Scientist: The target is the DRTGG domain-containing protein from a Spirochaetaceae bacterium.

Target sequence: MTVEEIVKIVNGSIVTSTDISHNHAVSYGFASDLMSDVLTVTADQVLLITGLSNAQTVRTAMMSDIHVVLFGRNKKVTAEMRSLAEQNEIVLLSTAYSVFRAAGELYRAGLKPIF

Starting binder, the first working design: MNEELKKLEKRLEKLAKEVVKELKKGEEEGLNRLIKTIADIFAEAKKVPVDEDDKEDKRRQNRIKKRLAFLYKQLLEKMQ

The two are predicted to dock like this:
């Protein structure tokens, strides 16, 4: 599933630089606001779906080798978050959907669970 | 042995002691400071160039990253 497909499915937007987003494909989804649990994820090609929009989330994604993060509920993405993401080849996405709705729509569209 | 990885290991040893101290205090400011520091060192460790054929340095790099991720997780769990 490409970033462009994700954005269409959840009626979202790309909030980081678009130069790297075209090649960030995912096969798995993981929805959590518990960052210590995110660190237990070891699969490649994981989309993190979360309502927790802060720099700590971006740092956690970097440490977990997660390259695509989707924020629910139109949470603000700060300049610090965008800078951290771009420095670490991470694409940040935003949607008005709740985490549950975004995860549900992506699961229906074929995004696989990790657990 | 890669000198950059050696320096990072020494920094990691000092950092681990600081993590224990700040976990005992439980103060949000100190925990947040260490979270940022660990993430910065992790990014630095990831970017150290290591010859793919140098298995020992590759193992060392991976051990440094894993230890940093462990310390980071401990700090997150204290705050959550």
């Amino acid at each position: 599933m490409t970033v462009e497909e994700i954005v269409k499915i959840v009626n979202g937007s790309i909030v980081t630089s678009t130069d790297i987003s075209h090649n960030h494909a995912v096969s798995y989804g993981f929805a959590s606001d518990l960052m210590s649990d995110v660190l237990t994820v070891t699969a490649d090609q994981v989309l993190l779906i979360t309502g927790l929009s802060n720099a700590q989330t971006v740092r956690t994604a970097m440490m977990s080798d997660i390259h695509v993060v989707l924020f629910g509920r139109n949470k603000k993405v700060t300049a610090e978050m965008r800078s951290l993401a771009e420095q670490n080849e991470i694409v940040l996405l935003s949607t008005a959907y709740s985490v549950f709705r975004a995860a549900g729509e992506l699961y229906r569209a074929g995004l696989k669970p990790i657990f | 042995m890669n000198e950059e990885l050696k320096k990072l290991e020494k920094r990691l040893e000092k950092l681990a002691k600081e993590v224990v101290k700040e976990l005992k205090k439980g103060e949000e400011e100190g925990l947040n400071r260490l979270i940022k520091t660990i993430a910065d060192i992790f990014a630095e460790a990831k970017k150290v160039p290591v010859d793919e054929d140098d298995k020992e340095d590759k193992r060392r790099q991976n051990r440094i990253k894993k230890r940093l991720a462990f310390l980071y997780k401990q700090l997150l769990e204290k705050m959550q």

Nothing here has been measured at the bench; the structures are computed, and each effect is read from a structure prediction model's score for the interface.

Scientist: The first variant has one swap, Lys73 to Glu, on the binder's third helix. What does the lysine do before the change?

Colleague: It lies against Ser36 and Leu39 of the target. With glutamate there, predicted binding is reduced, plainly though not drastically, so the working design keeps Lys73. Glu73 still rests on the target's Leu39 but loses Ser36, and the binder's Leu76 loses its contact with Ser36 too. A likely reason is that glutamate is shorter than lysine and carries the opposite charge, so it covers this patch less well.

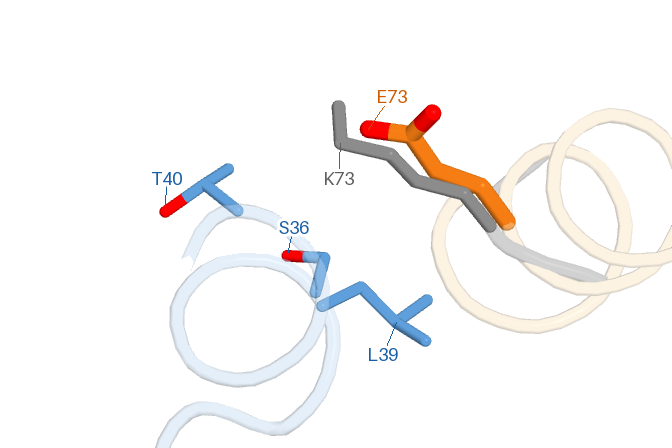
Lys73 to Glu in close-up, with the old side chain gray, the new one orange, and the target's Ser36, Leu39 and Thr40 blue. The close-ups each come from a single predicted structure, whose polar contacts are dashed; the text goes by what most predictions agree on, which may be fewer bonds.

Scientist: Next come two swaps together: Lys46 to Tyr on the second helix and Tyr72 to Ser on the third. What is at stake?

Colleague: Lys46 makes only a light touch on the target's Asp65. Tyr72 is far busier: it packs against Leu39, Thr60 and Met63 of the target, and hydrogen-bonds to Thr60 and to the backbone of Gln56. The pair is predicted to bind much worse, and neither swap is kept. Ser72 reaches only Met63, Tyr46 has no steady contact, and the binder's Lys73 loses Leu39. Serine is probably too small to replace the tyrosine ring, but the two swaps can't be separated here.

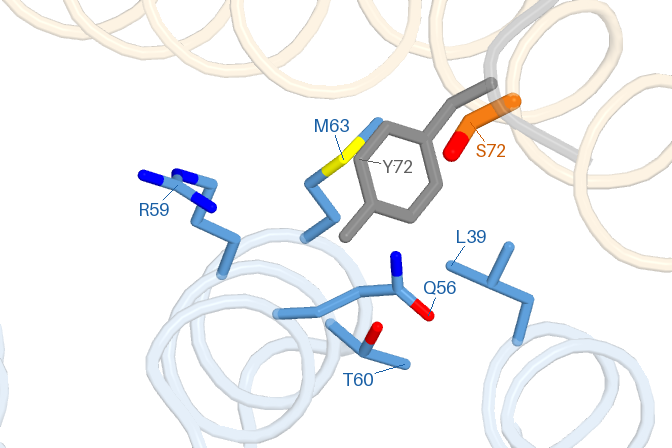
Tyr72 to Ser, shown with the target's Leu39, Gln56, Arg59, Thr60 and Met63.

Scientist: What about a small change, Ala43 to Val on the second helix?

Colleague: Ala43 sits at the edge of the contact, just brushing Met62 and Asn88 of the target. Valine there is expected to hurt, by a clear margin, and alanine stays. Val43 brushes the same two residues just as lightly, so the contacts don't explain the drop. Perhaps the extra bulk is awkward at this spot, but that is only a guess.

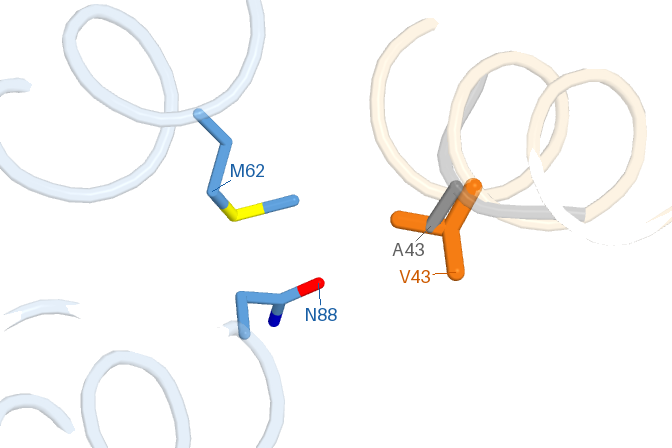
Ala43 to Val, beside the target's Met62 and Asn88.

Scientist: Then Phe42 to Ile, one turn of the same helix away?

Colleague: Phe42 packs against two target methionines, Met62 and Met63. The swap to isoleucine is predicted to destabilize the complex severely, so the working design holds on to Phe42. The model no longer places residue 42 against the target with any confidence. Isoleucine is greasy too, but it lacks the broad aromatic ring, which may be what the methionines favor.

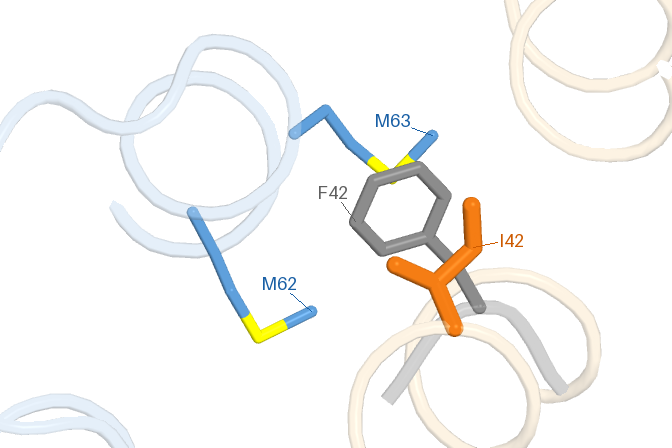
Phe42 to Ile, with Met62 and Met63 of the target.

Scientist: Another pair: Ile35 to Val on the second helix, and Leu76 to Asp on the third. What do the original residues touch?

Colleague: Ile35 only grazes the target's Gln56. Leu76 packs against Met35, Ser36 and Gln56. Together the swaps are predicted to diminish binding greatly, and both are dropped. Neither new side chain has a reliable position at the interface. Putting a charged aspartate where a greasy leucine met Met35 is the likelier culprit, though this variant alone can't prove it.

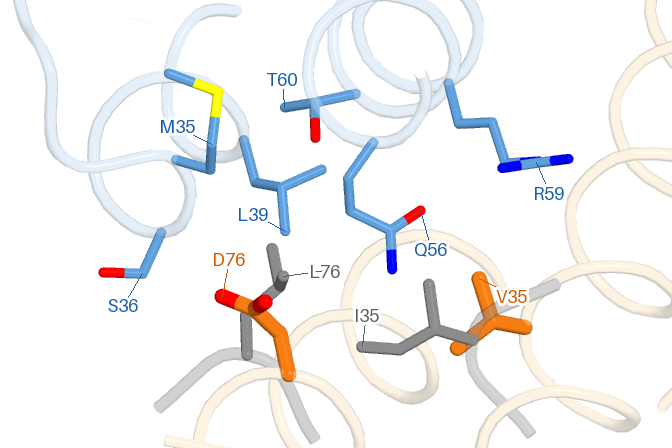
Leu76 to Asp and Ile35 to Val, near the target's Met35, Ser36, Leu39, Gln56, Arg59 and Thr60.

Scientist: If position 76 wants something greasy, how does Leu76 to Phe do by itself?

Colleague: The leucine's contacts are the same three, Met35, Ser36 and Gln56 of the target. Despite phenylalanine's greasy character, predicted binding is strongly reduced, and Leu76 remains. Phe76 keeps Met35 and Gln56 but gives up Ser36, while the binder's Tyr72 picks up a contact with the target's Arg59. The ring is probably too large for a space that leucine fills well.

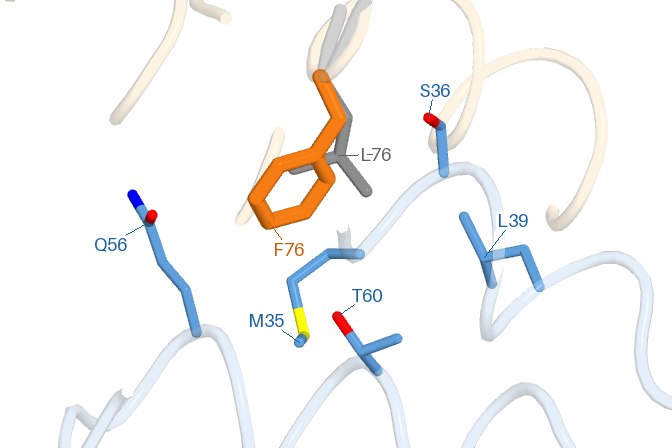
Leu76 to Phe, alongside Met35, Ser36, Leu39, Gln56 and Thr60 of the target.

Scientist: Does the same Leu76 to Phe swap fare differently when Ile38 to Val, on the second helix, comes with it?

Colleague: Ile38 touches the target's Met63 only lightly, so trimming it to valine frees a little room in the binder. Even so, the pair is predicted to bind far worse than the working design, which stays as it was. Val38 keeps its light touch on Met63, but Phe76 now holds only Met35. That fits the idea that phenylalanine is too bulky at 76, and the smaller neighbor doesn't rescue it.

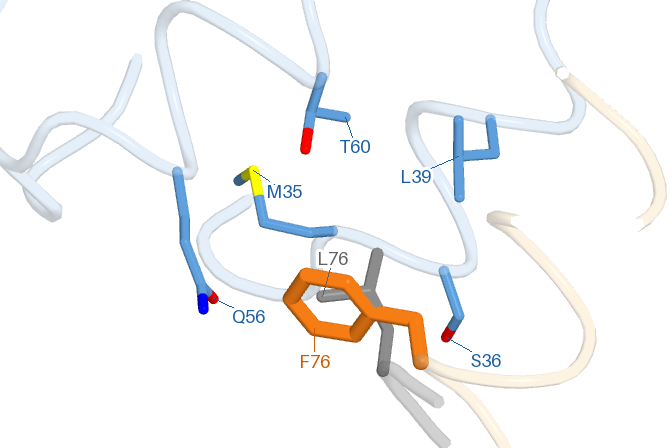
Leu76 to Phe in the variant with Val38, with the target's Met35, Ser36, Leu39, Gln56 and Thr60.

Scientist: Now two neighbors on the third helix change at once, Tyr72 to His and Lys73 to Asn.

Colleague: Tyr72 brings its packing on Leu39, Thr60 and Met63 and its hydrogen bonds to Thr60 and the Gln56 backbone; Lys73 covers Ser36 and Leu39. Swapping both is expected to hurt badly, and neither change is carried forward. The model can't settle on a position for either new side chain. Both replacements are smaller than the originals, so the pair probably fills less of the surface, but the damage can't be divided between them.

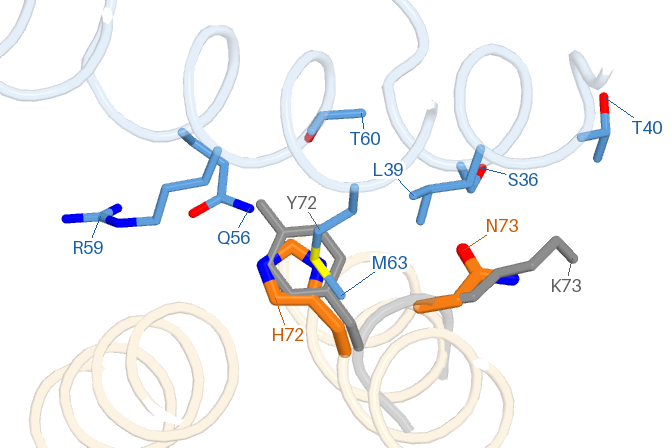
Tyr72 to His and Lys73 to Asn, facing the target's Ser36, Leu39, Thr40, Gln56, Arg59, Thr60 and Met63.

Scientist: And Phe42 to Ile combined with Tyr72 to Ser?

Colleague: That takes away two aromatic rings, the one on Met62 and Met63 and the one on Leu39, Thr60 and Met63 of the target. The model predicts a large loss of binding, and the working design keeps both rings. Neither Ile42 nor Ser72 has a dependable contact. Since Phe42 to Ile is already very costly alone, this variant doesn't show how much the serine adds.

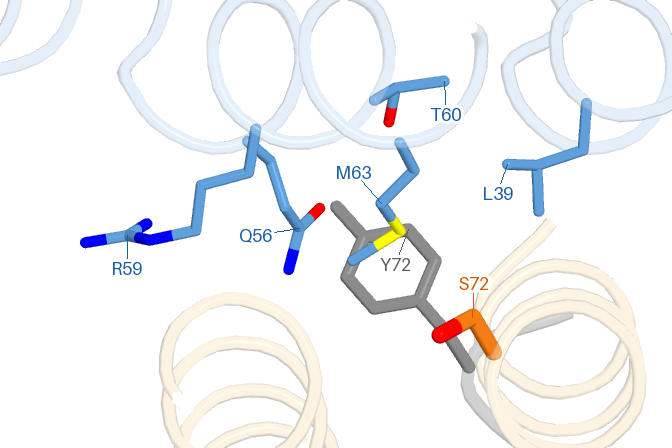
Tyr72 to Ser in the variant with Ile42, with Leu39, Gln56, Arg59, Thr60 and Met63 of the target.

Scientist: What if aromatic rings are added instead: Lys36 to Trp on the second helix and Lys73 to Tyr on the third?

Colleague: Lys36 lies against the target's Arg59, and Lys73 against Ser36 and Leu39. The double swap is predicted to destabilize the complex strongly, so both lysines stay. That is surprising from the contacts: Trp36 still packs on Arg59, Tyr73 still covers Ser36 and Leu39, and the binder's Glu77 even gains a hydrogen bond to Ser36. One loss is visible, Tyr72's hydrogen bond to the Gln56 backbone. Two bulky rings may disturb their surroundings, but the contacts explain only part of the result.

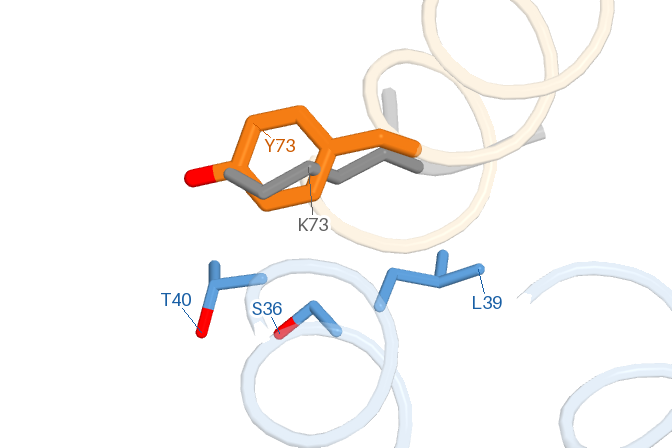
Lys73 to Tyr, next to the target's Ser36, Leu39 and Thr40.

Scientist: Lys73 to Asn appeared earlier with a partner. How does it look alone?

Colleague: The lysine is still the one resting on Ser36 and Leu39 of the target. On its own, the swap is predicted to bind worse, a clear loss but not a collapse, and Lys73 is retained. Asn73 keeps Leu39 and loses Ser36, and the binder's Tyr72 stops packing on Thr60. Asparagine is shorter than lysine and uncharged, so it probably covers less of the target.

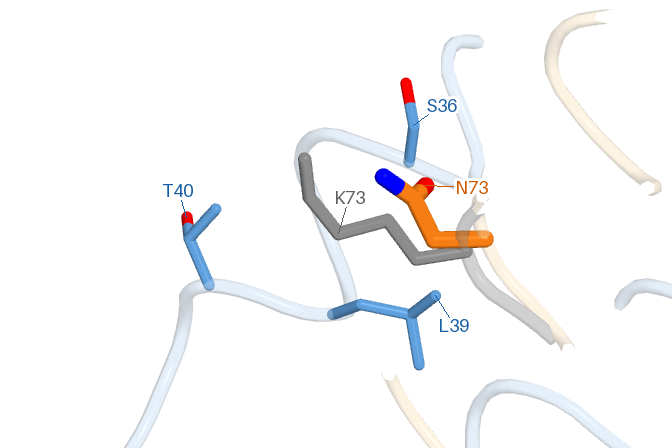
Lys73 to Asn, with Ser36, Leu39 and Thr40 of the target.

Scientist: Back to the second helix: is Phe42 to Leu any gentler than isoleucine?

Colleague: The starting point is the same, phenylalanine on Met62 and Met63 of the target. Leucine is predicted to diminish binding plainly, which is milder than isoleucine's large loss, but Phe42 still wins. Leu42 does keep both methionines. Elsewhere the binder's Ile38 packs on Met63, Lys46 hydrogen-bonds to the backbone of Met62, and Tyr72 reaches Arg59. Those gains don't make up the difference, perhaps because leucine has no aromatic ring to offer.

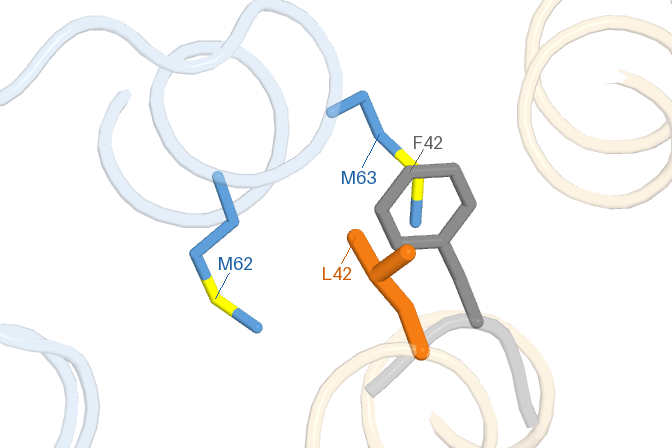
Phe42 to Leu, against the target's Met62 and Met63.

Scientist: The last residue of the chain is Gln80, in a loop after the third helix. What happens with Gln80 to Met?

Colleague: Gln80 packs on the target's Leu34 and hydrogen-bonds to Ser36. With methionine, predicted binding is clearly reduced, and glutamine stays. Met80 holds on to Leu34 but has no hydrogen bond to Ser36, and the binder's Leu76 loses its packing on Ser36 as well. Tyr72 gains a contact with Arg59, which isn't enough. Methionine's side chain can't replace the polar contact, and that is the probable cost.

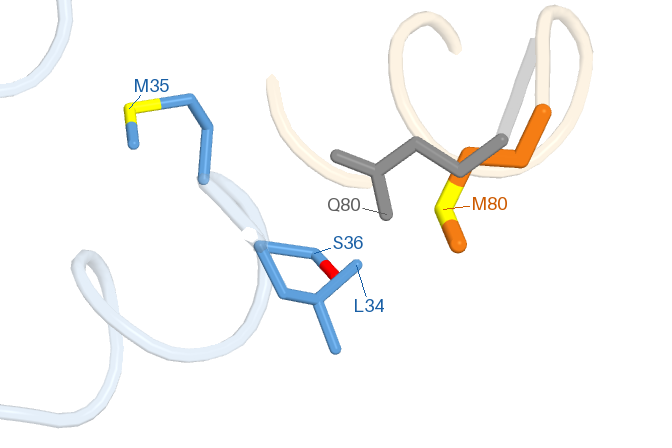
Gln80 to Met, near Leu34, Met35 and Ser36 of the target.

Scientist: And Gln80 to Glu, nearly the same shape but negatively charged?

Colleague: The contacts at risk are the same, Leu34 and the hydrogen bond to Ser36. This swap is predicted to stabilize the complex, by a clear margin, so Glu80 enters the working design. It still packs on the target's Leu34 and still hydrogen-bonds to Ser36, and it adds hydrogen bonds to the backbone of Met35 and Ser36. The charged group probably suits this polar spot better than the neutral one.

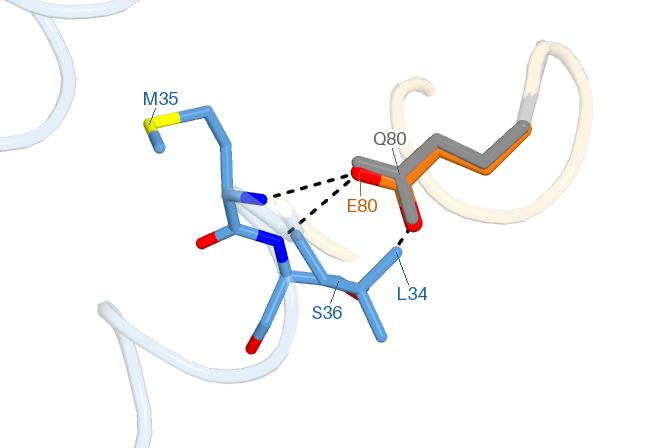
Gln80 to Glu, with the target's Leu34, Met35 and Ser36.

Scientist: With Glu80 in place, two more swaps: Lys21 to Arg on the first helix and Ala69 to Ile on the third.

Colleague: Lys21 has no steady contact with the target, and Ala69 only skims Leu39 and Met63. Together they are predicted to boost binding clearly, and the working design now carries Arg21, Ile69 and Glu80. Arg21 still touches nothing steadily, and Ile69 is listed with the same light touches as alanine. The visible gain is elsewhere: the binder's Lys46 forms a salt bridge with the target's Asp65. Isoleucine's extra greasy surface near Leu39 and Met63 may help, but neither swap is tested alone.

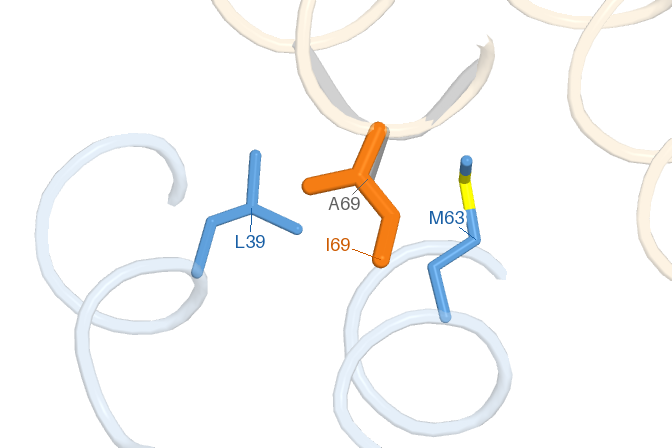
Ala69 to Ile, beside Leu39 and Met63 of the target.

Scientist: Does position 76 tolerate a long, charged side chain, as in Leu76 to Arg?

Colleague: In the current working design, Leu76 packs on Met35, Ser36, Leu39 and Gln56 of the target. Arginine is expected to hurt a great deal, and leucine stays. Arg76 keeps Met35 and Ser36 and gains a hydrogen bond to Gln56, but loses Leu39. One new polar contact probably can't repay the cost of placing a charge among greasy neighbors.

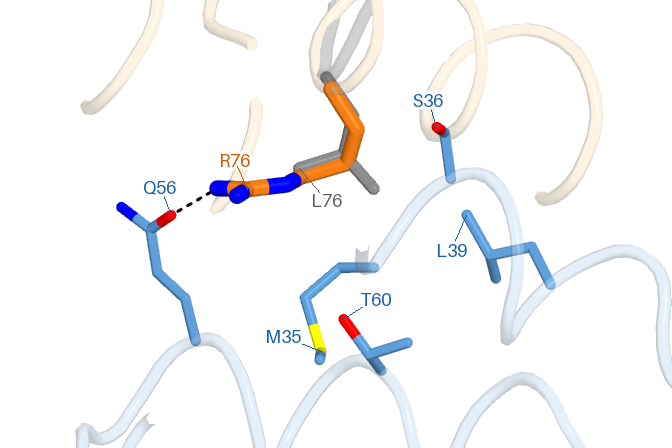
Leu76 to Arg, with the target's Met35, Ser36, Leu39, Gln56 and Thr60.

Scientist: Next, Ile69 to Leu together with Lys73 to Met?

Colleague: Ile69 lightly touches Leu39 and Met63 of the target, and Lys73 packs on Ser36 and Leu39. Predicted binding is plainly reduced, and the working design keeps Ile69 and Lys73. Leu69 packs more firmly on Met63, yet Met73 keeps only Leu39 and loses Ser36. Methionine is long like lysine but has no charge, which may matter beside polar Ser36. The pair leaves each swap's share open.

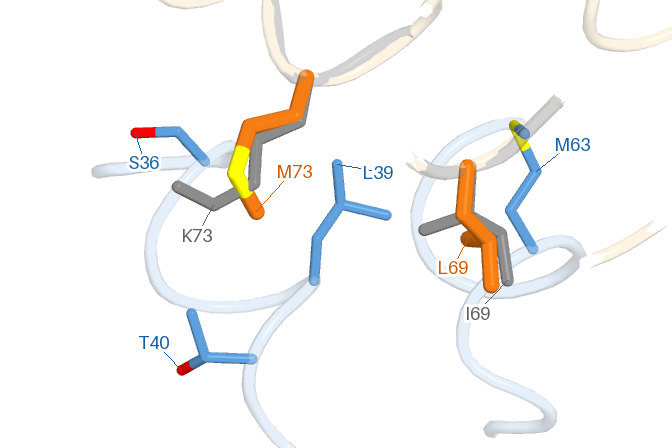
Lys73 to Met and Ile69 to Leu, near Ser36, Leu39, Thr40 and Met63 of the target.

Scientist: And Phe42 to Tyr with Glu80 returned to Gln?

Colleague: Phe42 packs on the target's Met62 and Met63; Glu80 packs on Leu34 and hydrogen-bonds to Ser36 and to the backbone of Met35 and Ser36. The pair is predicted to bind worse, clearly so, and both swaps are set aside. Tyr42 keeps both methionines. Gln80 keeps everything except the hydrogen bond to the Met35 backbone. That loss fits the earlier preference for glutamate, though tyrosine's added polar group could also contribute.

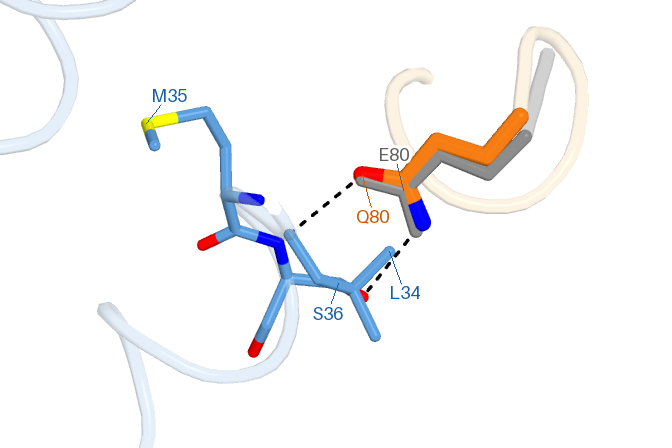
Glu80 to Gln, with Leu34, Met35 and Ser36 of the target.

Scientist: So which design finishes as the best?

Colleague: The one with Arg21, Ile69 and Glu80. It is predicted to bind far better than the starting binder, and the model is confident about its interface. Whether it binds in reality is unknown.

Final design: MNEELKKLEKRLEKLAKEVVRELKKGEEEGLNRLIKTIADIFAEAKKVPVDEDDKEDKRRQNRIKKRLIFLYKQLLEKME

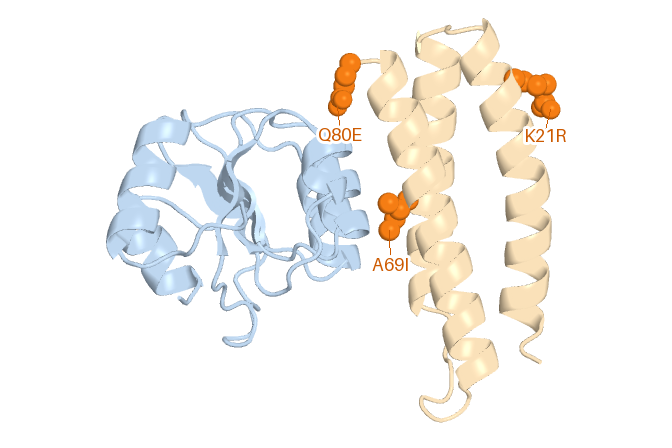
The whole final complex, target pale blue and binder pale orange, with the side chains that differ from the start as orange spheres.

Scientist: What does this target want from a binder, then?

Colleague: The predictions favor a greasy center with polar contacts around it. At 76, leucine is the choice: phenylalanine and arginine each cost a great deal alone, and aspartate does so in a pair, so avoid both bulk and charge there. At 42, they favor phenylalanine on the target's Met62 and Met63. Leucine is worse and isoleucine much worse, while tyrosine is tested only alongside another swap.

Scientist: And Tyr72?

Colleague: Keep it, with some caution. It combines packing with hydrogen bonds to the target's Thr60 and Gln56 backbone, and every variant that replaces it is predicted to be far worse, but each also changes another residue. At 73, a long, positively charged lysine is favored over the target's Ser36 and Leu39. Glutamate and asparagine are worse alone, and tyrosine and methionine do poorly in pairs.

Scientist: What about the edges?

Colleague: At 80, glutamate is favored for its hydrogen bonds around the target's Met35 and Ser36; glutamine is second best, and methionine gives up the polar contact. Ala43 is better left small. Isoleucine at 69 looks useful, and so does Lys46 facing the target's Asp65, but that evidence comes from a paired change. Lys36 and Ala39 both pack on the target's Arg59. Lys36 puts a like charge near that arginine, which looks imperfect, yet the only replacement tried, tryptophan, came with a second swap and did badly. That position remains an open question.